Client: The target is a bacterial restriction alleviation protein of the Lar family: MAEDKKHNCHVCGLYSEDLPWGKDGQSPTYIICDCCGVEFGNEDYTVESTKKYREEWIKKGAPWFISKAKPLNWSLERQLMNIPNKFK

The starting nanobody is: EVQLVESGGGVVQPGGSLRLSCAASGFEEEVSKWYWYRQAAGIERELIASINRFGFAFYVDSVKGRFTISRDNSENTMYLQMNSLRAEDTGLYYCAAKEKKRPPLGRSPSFAYWGQGTLVTVSS

How does it sit?

Consultant: None of these binders has been made or tested; structures and outcomes alike are predictions. Numbering runs sequentially along each chain, without an antibody scheme.

In CDR1, binder K33 forms salt bridges with target E39 and E43, while Y35 hydrogen-bonds to E39. In CDR2, F54 and F56 rest against a target helix carrying Y53, E56, W57 and K60. In CDR3, K98 also pairs with target E39. All three loops reach target F65. This design is our reference until a mutant beats it.

Client: Binder F56 touches target Y53 and E56, R102 pairs with target D34, and P109 touches target I31. How would F to Y at position 56, R to W at position 102 and P to E at position 109 change the interaction?

Consultant: They are predicted to weaken it. No reliable pose emerges. Tryptophan cannot keep the salt bridge, but any of the replacements could be responsible.

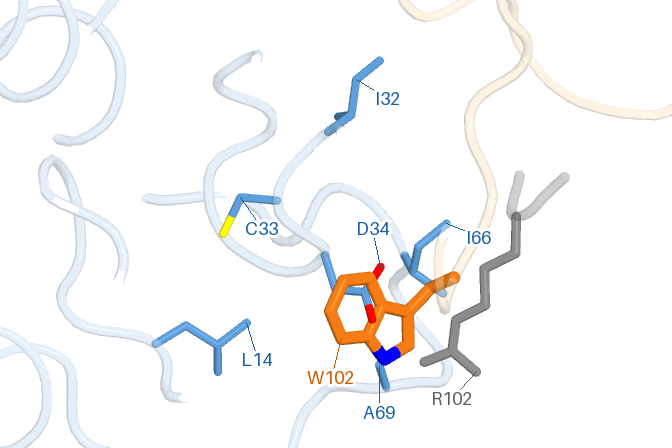
R to W at position 102, overlaid on the reference pose near target D34, with the old side chain gray, the new orange and target residues blue. Throughout, dashed lines are the polar contacts of just the one model drawn; some don't hold up in repeat predictions, and the text doesn't count them.

Client: Binder K98 pairs with target E39, touches I32 and hydrogen-bonds to the Y30 backbone. Is K to H at position 98 an upgrade?

Consultant: No, it's a predicted sideways move, so K98 stays. Histidine only grazes target I32. The binder shifts and gains contacts with target F65, which may offset the lost salt bridge.

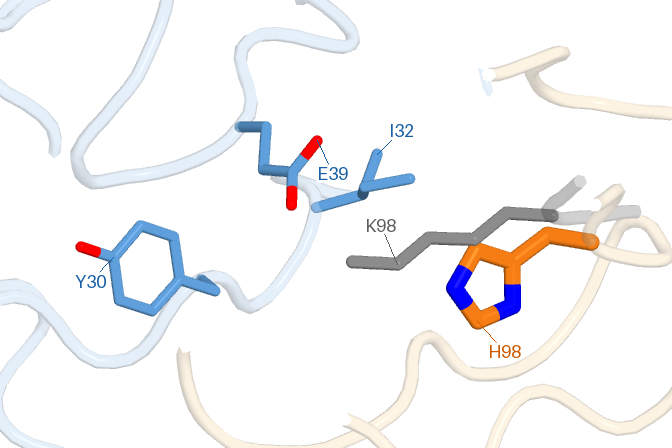
K to H at position 98, beside target Y30, I32 and E39.

Client: Is P to F at position 109, where proline rests on target I31, likely to make the binder stickier?

Consultant: No, predicted binding is about unchanged, and the reference stands. The pose shifts and the ring merely brushes target T29 and Y30, probably burying too little surface to help.

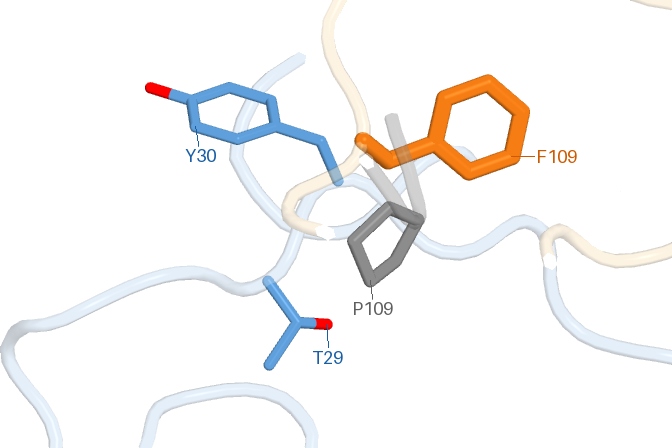
P to F at position 109 near target T29 and Y30, with the old binder overlaid on the new pose.

Client: Comment on Y to M at position 35, F to S at position 56 and R to F at position 102. The old residues meet target E39, the helix and D34, respectively.

Consultant: The combination disfavours binding in the predictions and is dropped. There is no dependable pose to inspect, but it removes a hydrogen-bonding hydroxyl, a packing ring and a paired charge, each a plausible cost.

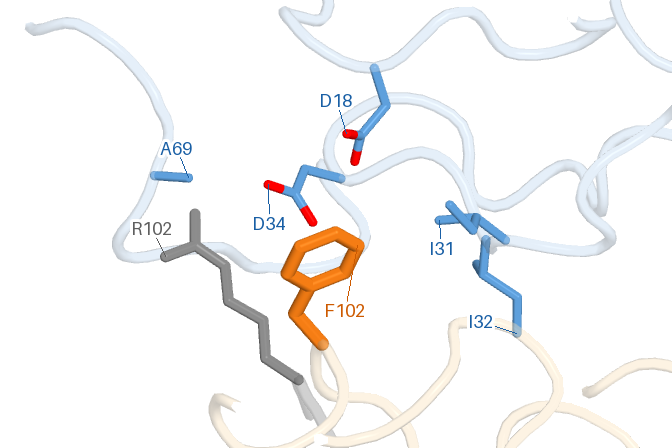
R to F at position 102, overlaid on the reference pose near target I32 and D34.

Client: Binder G106 has no regular contact with the target. How would G to R at position 106 change the interaction?

Consultant: It is expected to strengthen it, and this mutant becomes the reference. The arginine finds no consistent partner either. The pose shifts: binder N52 trades target E43 for Y53, F54 moves from target Y53 to F65, and binder R53 replaces K100 in bonding to the F65 backbone. The histidine mutant shows the same rearrangement without a gain, so these contacts don't explain the result.

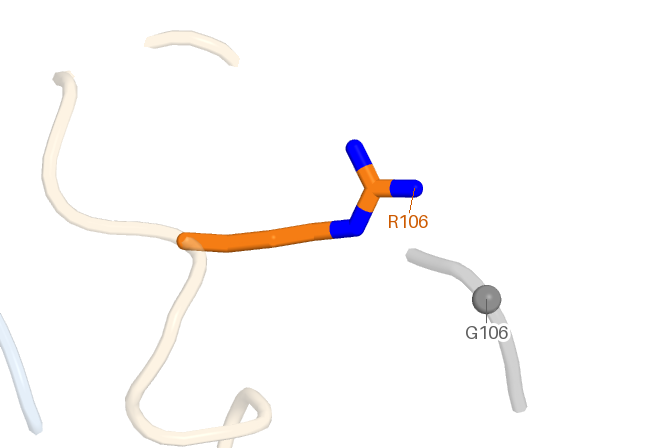
G to R at position 106, with the old binder overlaid on the new pose and no target residue close enough to draw.

Client: Binder F54 now lies against target P63 and F65, while P104 and R107 lack stable contacts. Are F to H at position 54, P to G at position 104 and R to G at position 107 an upgrade?

Consultant: No, they're a large predicted downgrade, with no trustworthy pose. Histidine may be too polar for that patch, and the glycines may loosen CDR3; the effects can't be separated.

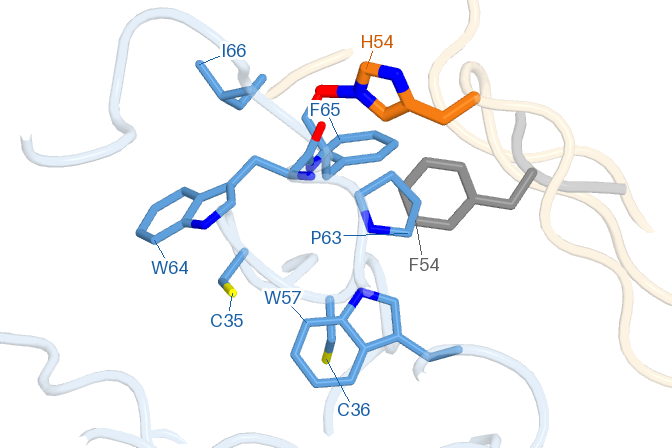
F to H at position 54, among target W57, P63 and F65.

Client: Would F to D at position 54 with F to H at position 56 make it stickier? The first ring touches target P63 and F65; the second now spans target Y53, E56, W57 and K60.

Consultant: No, it is predicted to be far less sticky, and its placement is uncertain. Charged or polar groups are costly to strip of water, so they probably suit this ring-rich surface poorly.

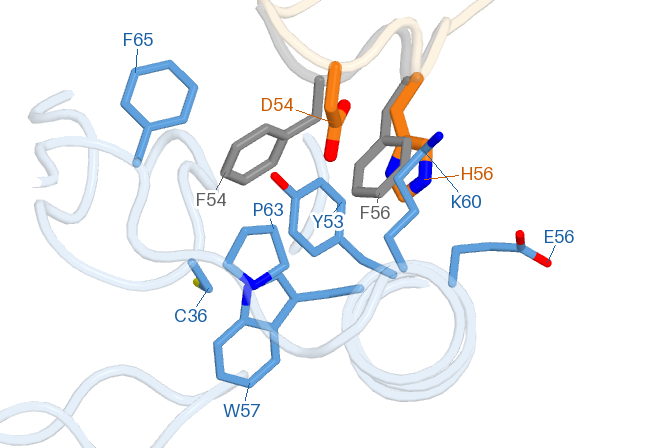
F to D at position 54 and F to H at position 56, overlaid on the reference pose near target Y53, W57 and F65.

Client: Comment on K to R at position 33, F to I at position 54 and F to L at position 56. The lysine pairs with target E39 and E43, and the rings cover that same patch.

Consultant: Together they strongly disfavour modelled binding, leaving no clear pose. Charge and hydrophobic character are preserved, which suggests that shape matters at one or more of these positions.

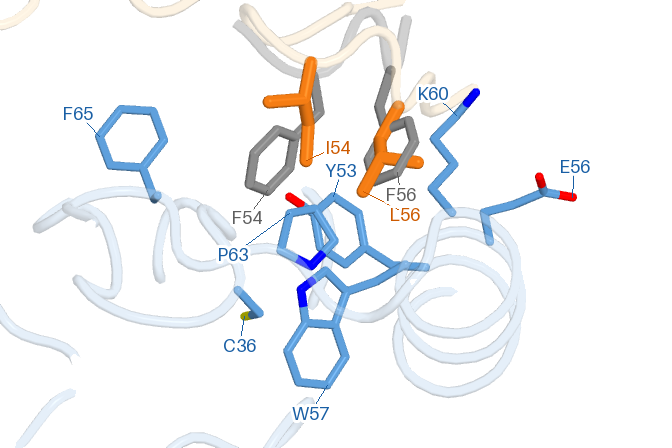
F to I at position 54 and F to L at position 56, near target Y53, W57 and F65.

Client: How would F to Y at position 56 alone change things, given that ring's seat on the target helix?

Consultant: It would greatly weaken predicted binding, so the reference holds. No convincing pose remains. The only addition is a hydroxyl, which may crowd the helix or be buried without a hydrogen-bond partner.

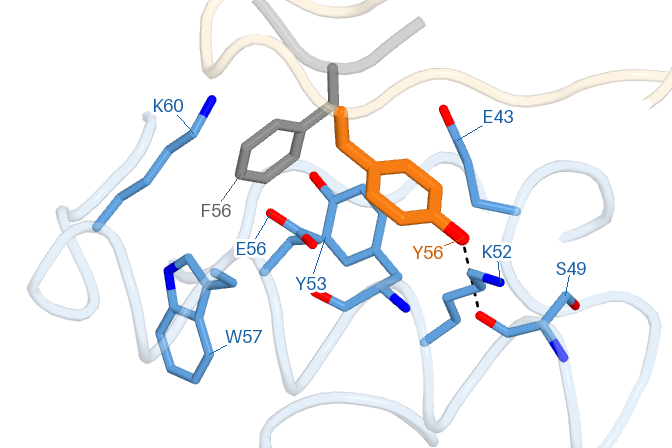
F to Y at position 56, beside target Y53, E56, W57 and K60.

Client: Neither A57 nor K100 of the binder consistently touches the target now. Are A to P at position 57 and K to L at position 100 an upgrade?

Consultant: Yes, a large predicted upgrade, and both enter the reference. L100 nestles against target F65 and I66, and binder F58 reaches target N42, although K98 loses its bond to the target Y30 backbone. Leucine plausibly suits those nonpolar neighbours, and proline may stiffen CDR2, but neither can be credited alone.

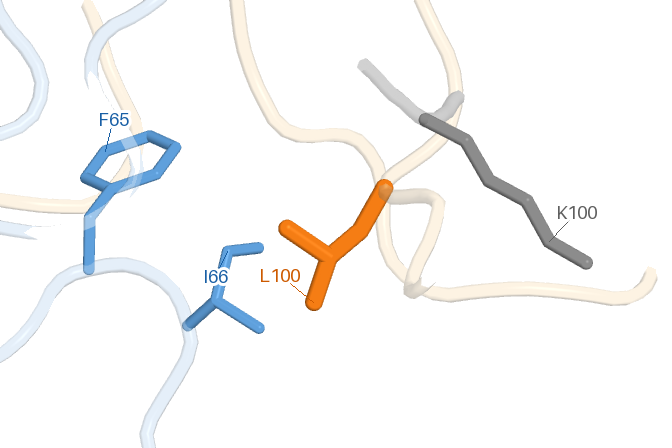
K to L at position 100, beside target F65 and I66.

Client: Binder F54 now contacts target W57, K60, P63 and F65. Is F to V at position 54 likely to make it stickier?

Consultant: No, the prediction is much less sticky, with the pose unresolved. Short, branched valine probably cannot fill the space the ring occupies. This single replacement shows that F54 matters in its own right.

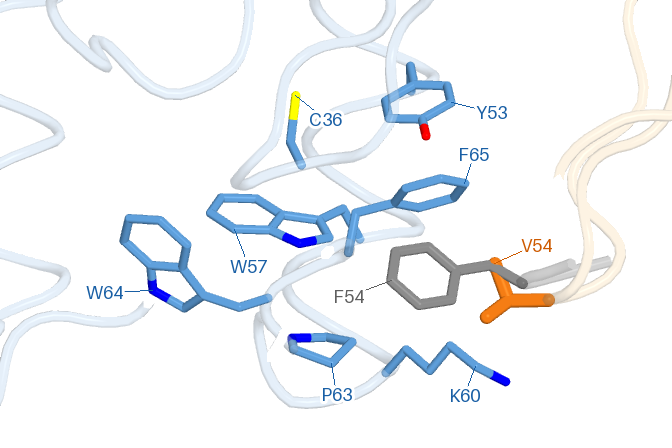
F to V at position 54, overlaid on the reference pose near target W57, K60, P63 and F65.

Client: Binder K33 touches target I32 and pairs with E39 and E43; R106 still has no regular partner. Comment on K to P at position 33 with R to G at position 106.

Consultant: They are computed to disfavour binding heavily, and no credible pose results. Proline cannot form those salt bridges and may distort CDR1, while glycine undoes an earlier gain.

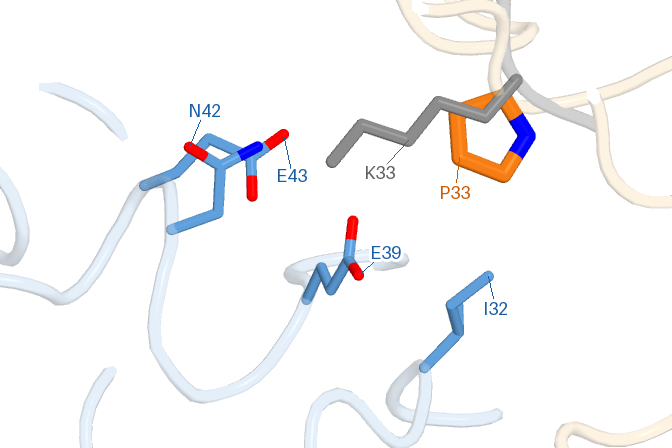
K to P at position 33, near target I32, E39 and E43.

Client: How would K to A at position 33, F to H at position 58 and R to W at position 102 change the interaction? K33 holds those target glutamates, F58 touches target N42 and E43, and R102 now leans on target I66.

Consultant: They are expected to weaken it sharply, with no reliable pose. Losing the lysine's charge is again a suspect, though again it isn't isolated.

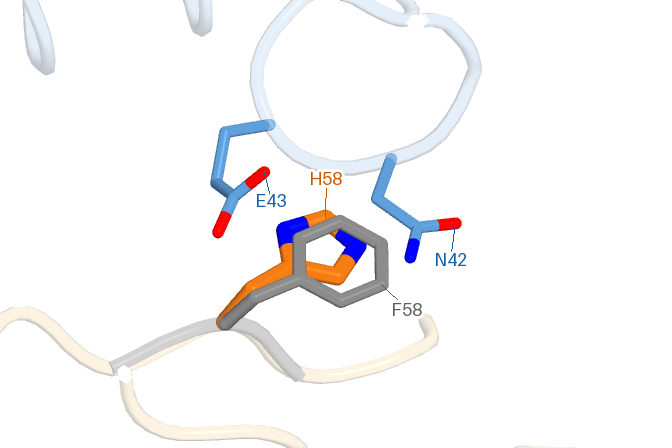
F to H at position 58, overlaid on the reference pose beside target N42 and E43.

Client: Binder N52 hydrogen-bonds to target Y53 and touches F65. Is N to V at position 52 an upgrade?

Consultant: No, it's a steep predicted downgrade. Valine touches target G37 and F65, but its side chain cannot hydrogen-bond. The pose shifts: despite new contacts elsewhere, binder K33 loses its salt bridge to target E39, and binder R53 and F54 stop packing against target F65. The asparagine may keep the whole loop aligned.

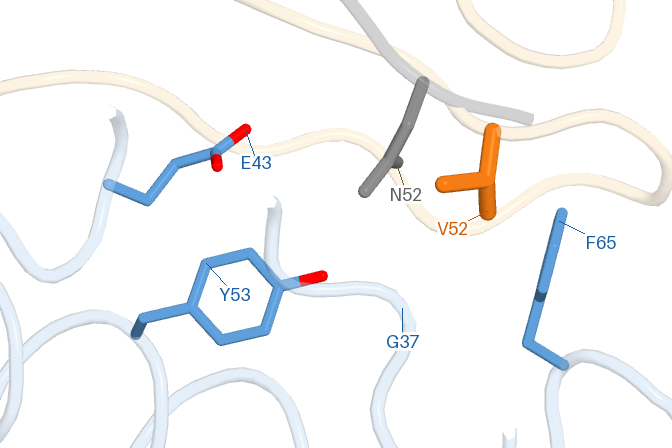
N to V at position 52, near target G37, Y53 and F65.

Client: Would F to M at position 56, R to K at position 102 and P to Y at position 103 make it stickier? F56 covers the target helix, R102 touches target I66, and P103 has no lasting contact.

Consultant: Yes, it is predicted to be stickier, and becomes the reference. M56 keeps the same helix contacts, K102 skims target I66 and K68, and Y103 lies against K68. The binder's F54 backbone also gains a hydrogen bond to target K60. Flexible methionine may mould to the helix while tyrosine extends the interface, but their shares are unknown.

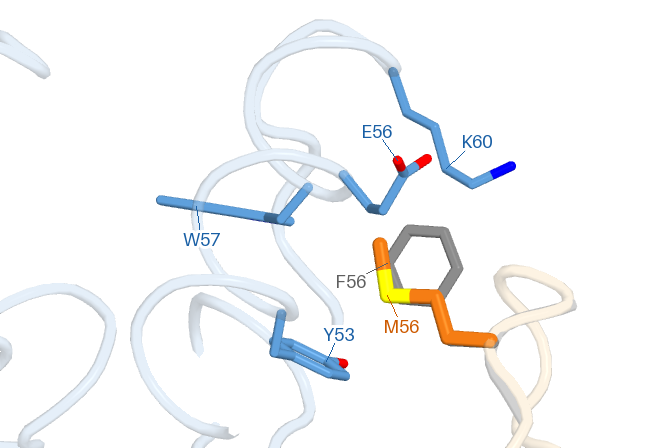
F to M at position 56, against target Y53, E56, W57 and K60.

Client: Binder N52 bonds to target Y53, binder R53 bonds to the target F65 backbone, and both pack against F65. Comment on N to Q at position 52 with R to W at position 53.

Consultant: The pair strongly disfavours predicted binding and is not kept. Without a dependable pose, I can only infer that longer glutamine misplaces the hydrogen bond, or that bulky tryptophan fits poorly beside target F65.

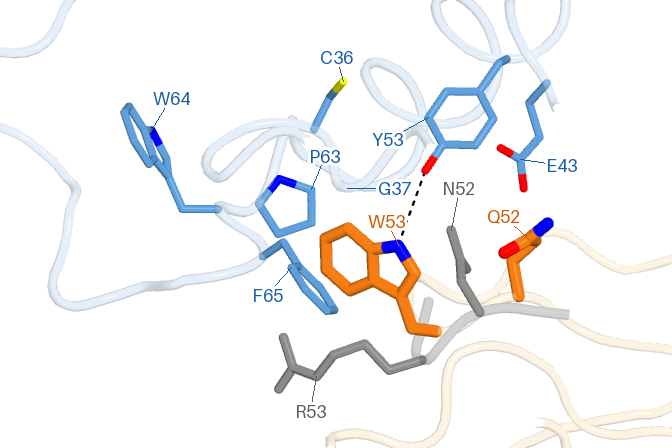
N to Q at position 52 and R to W at position 53, near target Y53 and F65.

Client: Which design ranks highest overall?

Consultant: The one carrying M56, P57, L100, K102, Y103 and R106: EVQLVESGGGVVQPGGSLRLSCAASGFEEEVSKWYWYRQAAGIERELIASINRFGMPFYVDSVKGRFTISRDNSENTMYLQMNSLRAEDTGLYYCAAKELKKYPLRRSPSFAYWGQGTLVTVSS

It is predicted to bind far better than the start, with a confidently modelled interface. Here binder R106 and R107 form salt bridges with target E17 and D18, respectively.

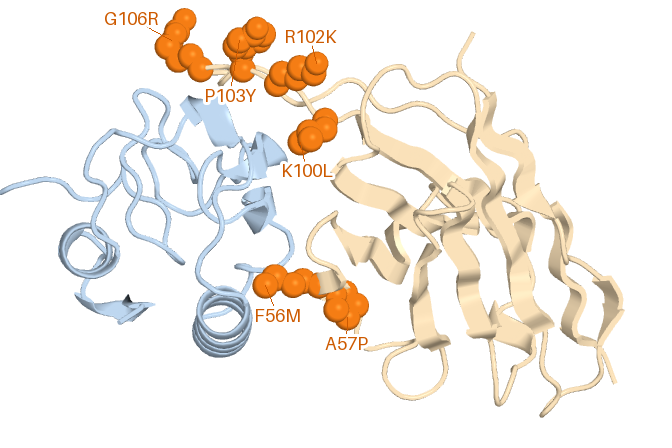
The final complex, with the target pale blue, the binder pale orange and side chains that differ from the start as orange spheres.

Client: So what does this target want from a binder?

Consultant: The predictions favour close nonpolar cover of its helix and the neighbouring F65 loop: phenylalanine at binder position 54, and phenylalanine or methionine at 56. Beside them, they favour N52, hydrogen-bonded to target Y53. Single replacements at these three positions give the clearest evidence.

With support only from combined replacements, they also favour L100 against target F65 and I66, R53 against target F65, Y103 against target K68, and positive K33 with hydrogen-bonding Y35 facing the acidic patch around target E39. Arginine at 106 helps, possibly by attraction to the target's acidic residues, while positions 98 and 109 each tolerate the one replacement tried.

They argue against shrinking position 54 or making it polar, adding a hydroxyl at 56, giving up the hydrogen bond at 52 and, less certainly, removing the charge at 33.